The target is a tail terminator protein from Nocardia: MSEPISFADIEIALANHLTTELAARNVLVPVVIAVPSTRPKRFVRLVRVGGSTSNLVTDRPRIVAECWDSIGAGAADLARIVRALIRATAPGYIGPVWVNKVIDLGIAFIPDPDTNTPRYLVSAELHVRGEELT

The starting design is a 72-residue minibinder: HSFLTLAERRRTAEEWLAALEAYRAAHPDSPLRDDVERAISFLEVVVSHDPSPLTPTVYRLVRRLVEKVRAQ

Here is the predicted structure of the unmutated complex.
Amino acid sequence: MSEPISFADIEIALANHLTTELAARNVLVPVVIAVPSTRPKRFVRLVRVGGSTSNLVTDRPRIVAECWDSIGAGAADLARIVRALIRATAPGYIGPVWVNKVIDLGIAFIPDPDTNTPRYLVSAELHVRGEELT
Amino acid sequence: HSFLTLAERRRTAEEWLAALEAYRAAHPDSPLRDDVERAISFLEVVVSHDPSPLTPTVYRLVRRLVEKVRAQ
Repeated sequence: MSEPISFADIEIALANHLTTELAARNVLVPVVIAVPSTRPKRFVRLVRVGGSTSNLVTDRPRIVAECWDSIGAGAADLARIVRALIRATAPGYIGPVWVNKVIDLGIAFIPDPDTNTPRYLVSAELHVRGEELT
Repeated sequence: HSFLTLAERRRTAEEWLAALEAYRAAHPDSPLRDDVERAISFLEVVVSHDPSPLTPTVYRLVRRLVEKVRAQ
């Protein structure tokens, strides 16, 4: 009898991984799921924007990392680092999640429509393995 | 694993934020000014929005900074 398989919150696992990897490189920026009401000058927000399960034990989430800075060049610099860190997750674990492959889907400059704050959006599709429920 | 709960991270961040804000006010020309500003900005998110970014690696980085400012 096989155990049920869950797909861990890839946004949470990736957020904690990115925050840690950025800190290891002296880039102290929070990586969050929701935009803070009191916004820091610089942060990353992760959003799952889609994806499909390839089979019962794998998932292919599409993730957008919104790289925010009050200065456009700062957002671009942050996006380059974040893009590299996301690509480096495969093959390997981020927290409990095995990442088999990363497909880089590009980067776009899209300021926040409400505040016109600079943002670069790093898009990727991660191929991940589900974790048994226990 | 035994690392801090989200509530504990928020409480730690509140303590560290207060310490760093006091240091900033007392030492406006410190060579640590940029490090302190970045940590304050980060800890404000931990306190007011989401404690999860205070991961073990970030915790150690910010703790070292807080220890430096307390030694001043």

Every structure and outcome here is a model's prediction, and none comes from an experiment.

On the binder's second helix, F42 nestles among target T19, L28, V29 and P30, V45 meets target P30 and P40, and H49 reaches target V32, A34 and P36. In the following loop, T55 hydrogen-bonds to target T20. From the third helix, T57, V58, L61 and V62 cover target T19, T20, A23 and L28. This design is the first template, the running best on which each variant is built and against which it is judged. All replacements are in the binder.

What does V45→A do to binding strength? Predicted strength falls sharply. Valine touches target P30 and P40, whereas the alanine variant cannot be placed reliably. Valine's branches probably supply needed nonpolar contact with the proline rings.

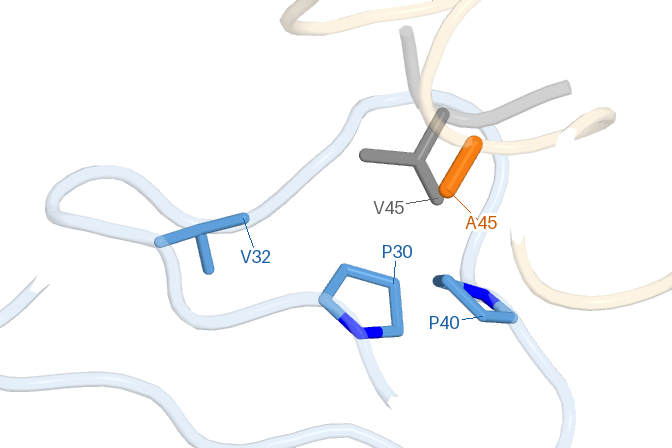
V45→A near target P30, V32 and P40, with the old side chain gray, the new one orange and target residues blue. In every panel, a dashed line is a polar contact in that particular model; only those that persist from model to model count as bonds in the text.

F42→R + V62→I: keep or toss? Toss; modelled binding is far worse. Both original residues touch target L28, and the variant finds no dependable pose. A charge in phenylalanine's largely nonpolar site is the likelier culprit, though neither replacement is isolated.

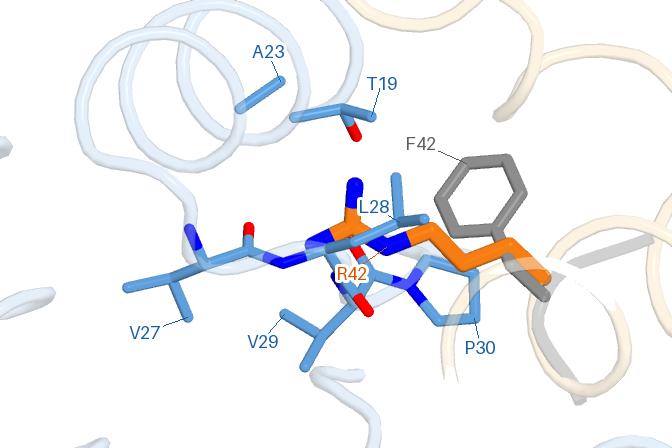
F42→R, laid onto the template's pose, near target T19, L28, V29 and P30.

Does F42→V + D50→V make the binder stick better? No, it is predicted to bind far worse. Binder D50 has no lasting target contact, so the variant's uncertain placement may reflect losing the F42 ring, although valine could also disturb the loop at 50.

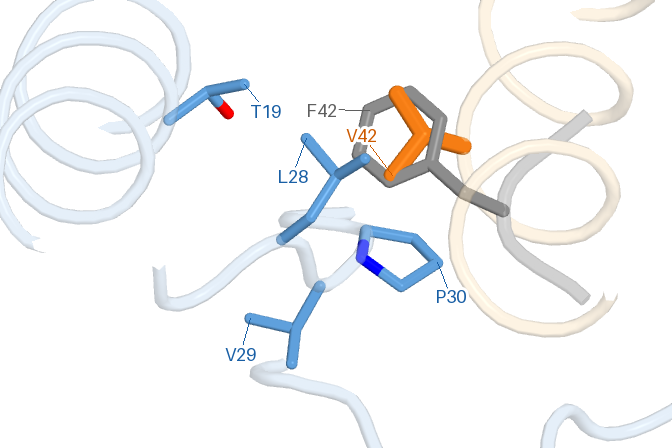
F42→V beside target T19, L28, V29 and P30.

What's the verdict on H49→R + T57→S? Unfavorable, with much weaker computed binding. Histidine hydrogen-bonds to the backbone of target A34, and threonine rests against target T20 and A23; the variant has no convincing pose. Arginine's length or charge, or the missing threonine methyl, could be responsible.

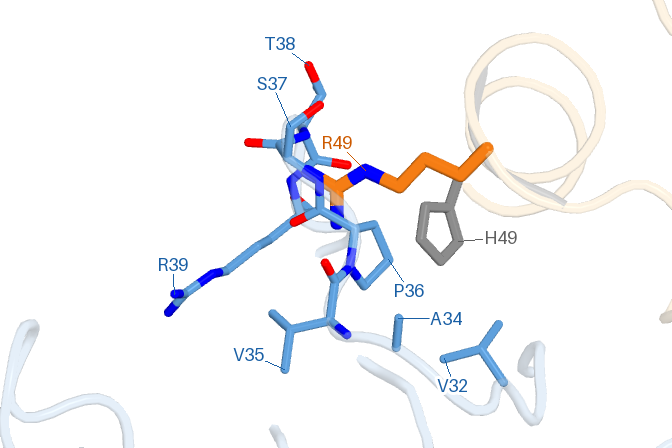
H49→R, overlaid on the template's pose, near target V32, A34, P36 and S37.

How does E44→K + H49→D affect binding strength? Predicted strength increases, and this becomes the template. Position 49 gives up target V32 and A34, keeps P36, and hydrogen-bonds to both the backbone and side chain of S37, a natural partner for a short carboxylate. Binder V45 also gains target P36, and binder S52 bonds to target N16. Neither residue at 44 holds a steady contact, so aspartate is the plausible but unproven cause.

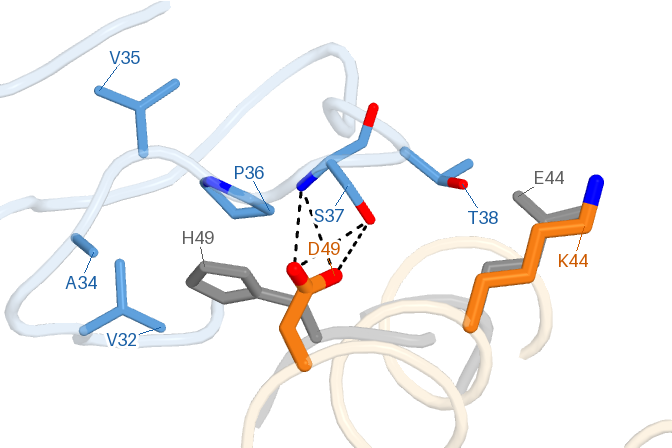
H49→D and E44→K, with target V32, A34, P36, S37 and T38.

Should we keep or toss A39→L + F42→L? Toss; expected binding worsens greatly. Alanine only grazes target L28, while phenylalanine spans target T19 and L28 through P30. The variant has no trustworthy pose, and either added bulk at 39 or the lost ring could explain that.

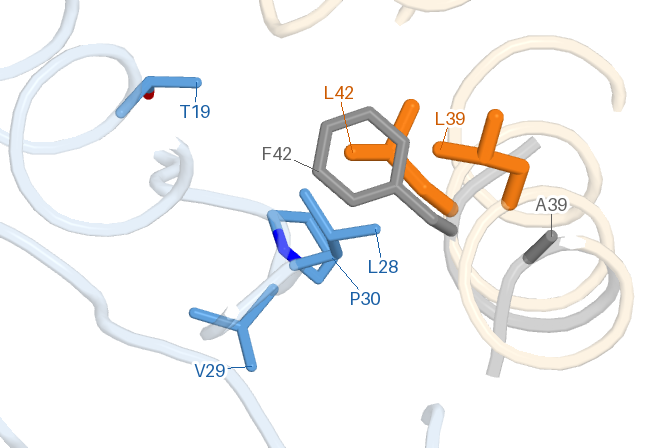
F42→L and A39→L near target T19, L28, V29 and P30.

Does A39→L alone improve the grip? No, modelled binding is far worse. Leucine makes fuller contact with target L28, but binder T57 loses target A23 and A24, and binder S52 loses its bond to target N16. The larger side chain may shift how the binder sits.

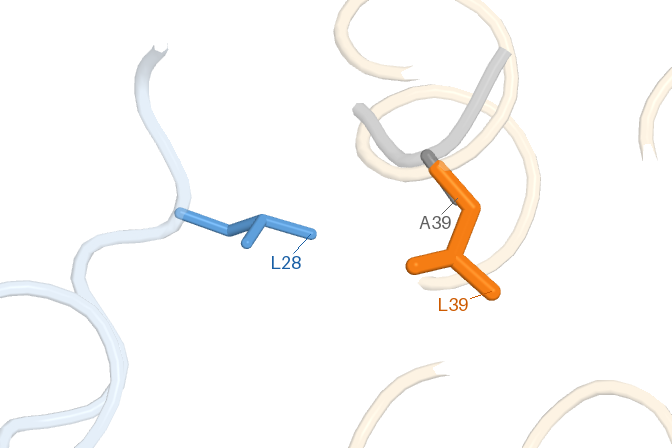
A39→L beside target L28.

How should we judge P53→L? Very favorably: predicted binding improves greatly, giving a new template. Proline touches target P30; leucine keeps that contact and adds target T19. It seems to extend the nonpolar cluster around binder F42, which shares both partners.

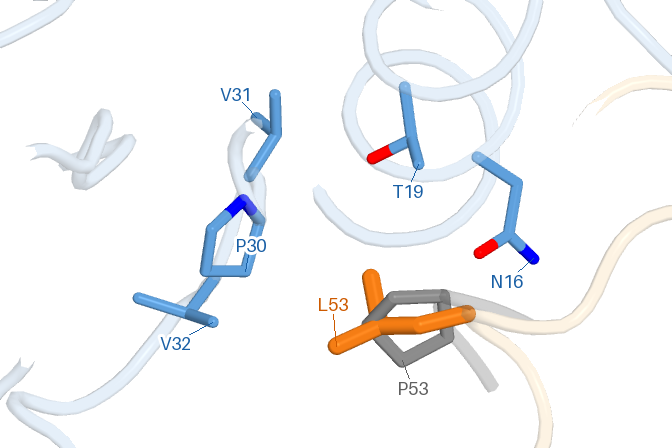
P53→L near target N16, T19, P30, V31 and V32.

What is the impact of S41→Y? Computed binding strength decreases. Serine skims target P40, while tyrosine lies against both T38 and P40. The contacts do not explain the loss.

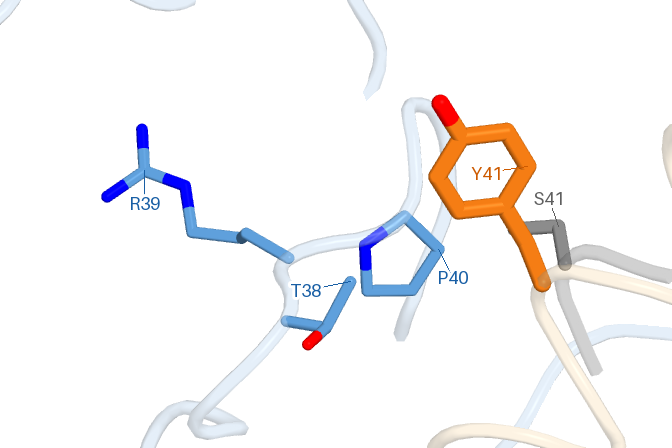
S41→Y beside target T38, R39 and P40.

S48→N + T55→N: keep or toss? Keep; predicted binding improves, and both enter the template. Position 48 now brushes target T38 as well as S37, and position 55 retains its hydrogen bond to target T20. Binder D49 gains contact with target S37, while binder S52 loses its bond to target N16. These small shifts single out neither replacement.

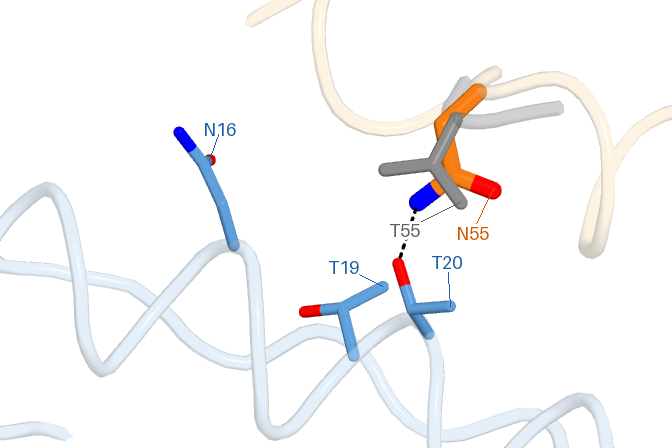
T55→N near target N16, T19 and T20.

Would K44→N + N55→Y make the binder hold tighter? No, expected binding is much worse. Tyrosine trades the hydrogen bond to target T20 for contact with N16 and T19, binder L53 loses target P30, and position 44 loses a faint touch on target T38. The bulky ring may displace the loop, though its effect is not isolated.

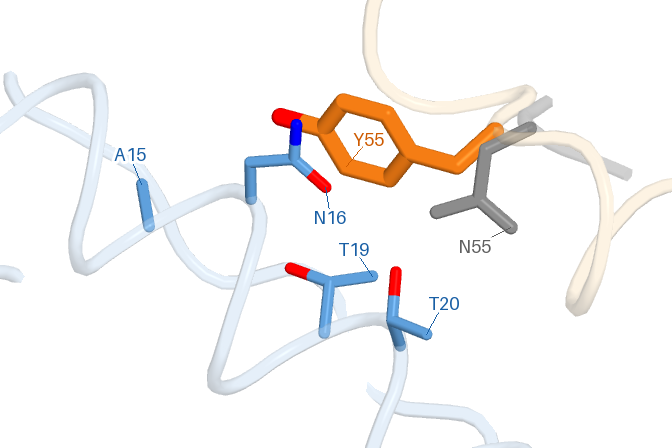
N55→Y near target A15, N16, T19 and T20.

What's the verdict on F42→I + K44→R? Unfavorable, with weaker predicted binding. Isoleucine keeps target P30 but loses T19, L28 and V29, and arginine drops lysine's slight contact with target T38. Binder V58 gains target L28 as binder L61 loses target A23. Reduced coverage at 42 is the likeliest explanation.

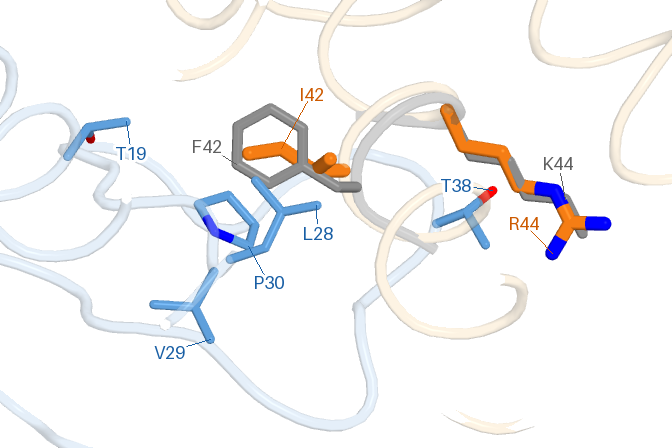
F42→I and K44→R, with target T19, L28, V29, P30 and T38.

What does F42→N do to binding strength? Modelled strength drops steeply. Without the ring against target T19, L28, V29 and P30, no reliable pose emerges. This replacement stands alone, strengthening the inference that the site needs a broad nonpolar side chain.

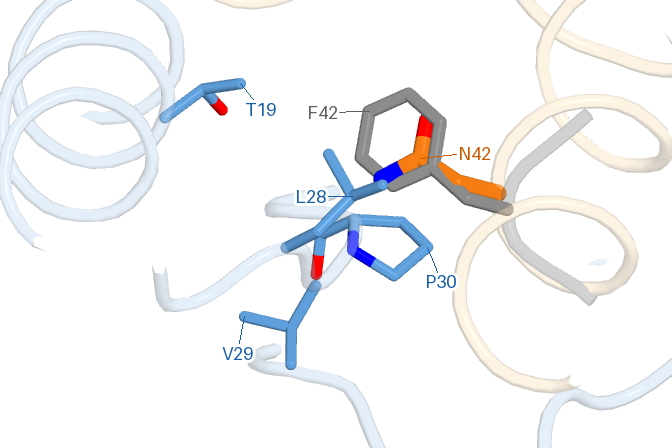
F42→N beside target T19, L28, V29 and P30.

Is A39→I + N55→E one to keep or toss? Toss; computed binding is far worse. Isoleucine presses on target L28, which alanine only skims, while binder V62 loses that residue and binder L61 loses target A23. Glutamate hardly reaches target T20, and the hydrogen bond is gone. Crowding at 39 and the missing bond may both matter.

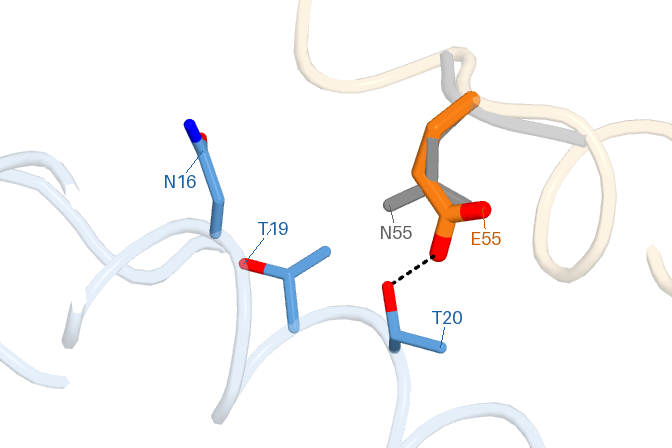
N55→E near target N16, T19 and T20.

Does L53→H + T57→I help the binder stick? No, predicted binding is much weaker. Histidine keeps target P30 and hydrogen-bonds to the backbone of V31, but loses T19. Isoleucine retains threonine's partners, target T20, A23 and A24, and binder V58 gains target L28. Losing leucine's nonpolar fit may outweigh the new bond, though position 57 could contribute.

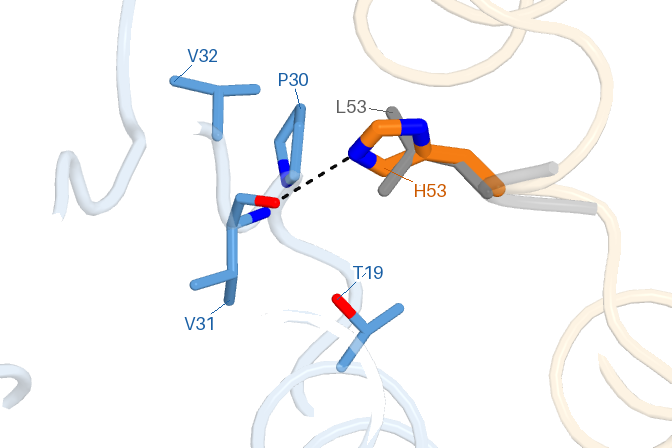
L53→H beside target T19, P30, V31 and V32.

And the verdict on L53→F? Unfavorable: modelled binding weakens. Phenylalanine keeps target T19 and P30 and adds V31 and V32, so lost contact is not the explanation. Perhaps the rigid ring fits less comfortably than leucine.

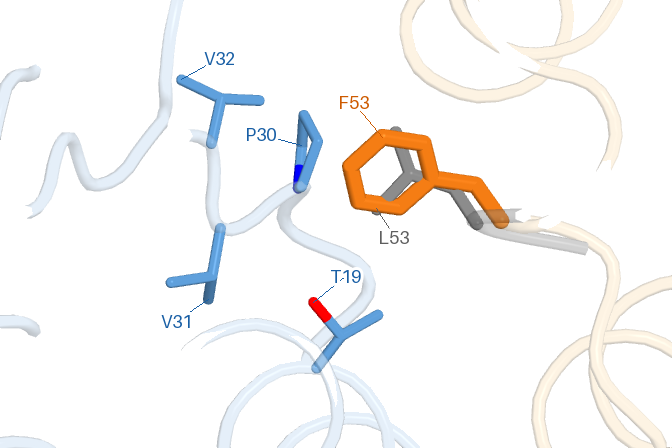
L53→F beside target T19, P30, V31 and V32.

The best design carries E44→K + S48→N + H49→D + P53→L + T55→N, has a confidently modelled interface, and is predicted to bind far better than the start: HSFLTLAERRRTAEEWLAALEAYRAAHPDSPLRDDVERAISFLKVVVNDDPSLLNPTVYRLVRRLVEKVRAQ

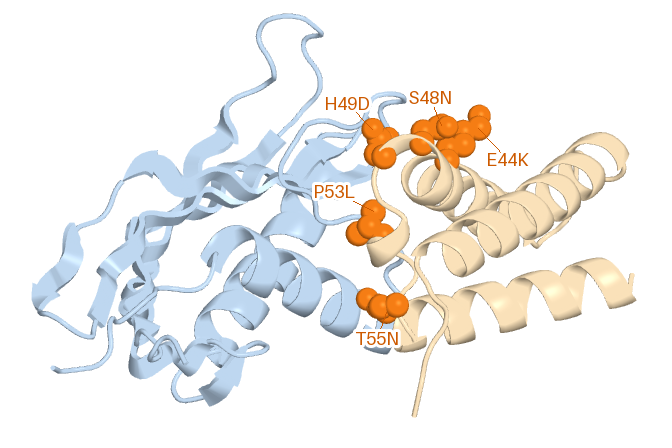
The final complex, with the target pale blue, the binder pale orange and side chains that differ from the start as orange spheres.

So what does this target want? The predictions favor well-fitted nonpolar cover for its T19, L28, V29, P30 and P40, supplied by phenylalanine at binder position 42, valine at 45 and leucine at 53. Binder T57, L61 and V62 extend that cover across target A23, A24 and L28. Nearby, they favor short polar side chains: aspartate at 49 for target S37 and asparagine at 55 for target T20, although each arrives with a companion replacement. They disfavor giving up the ring at 42, trimming 45 to alanine, enlarging A39, or placing a large aromatic at 41 or 53. Touching more of the target does not by itself improve predicted binding.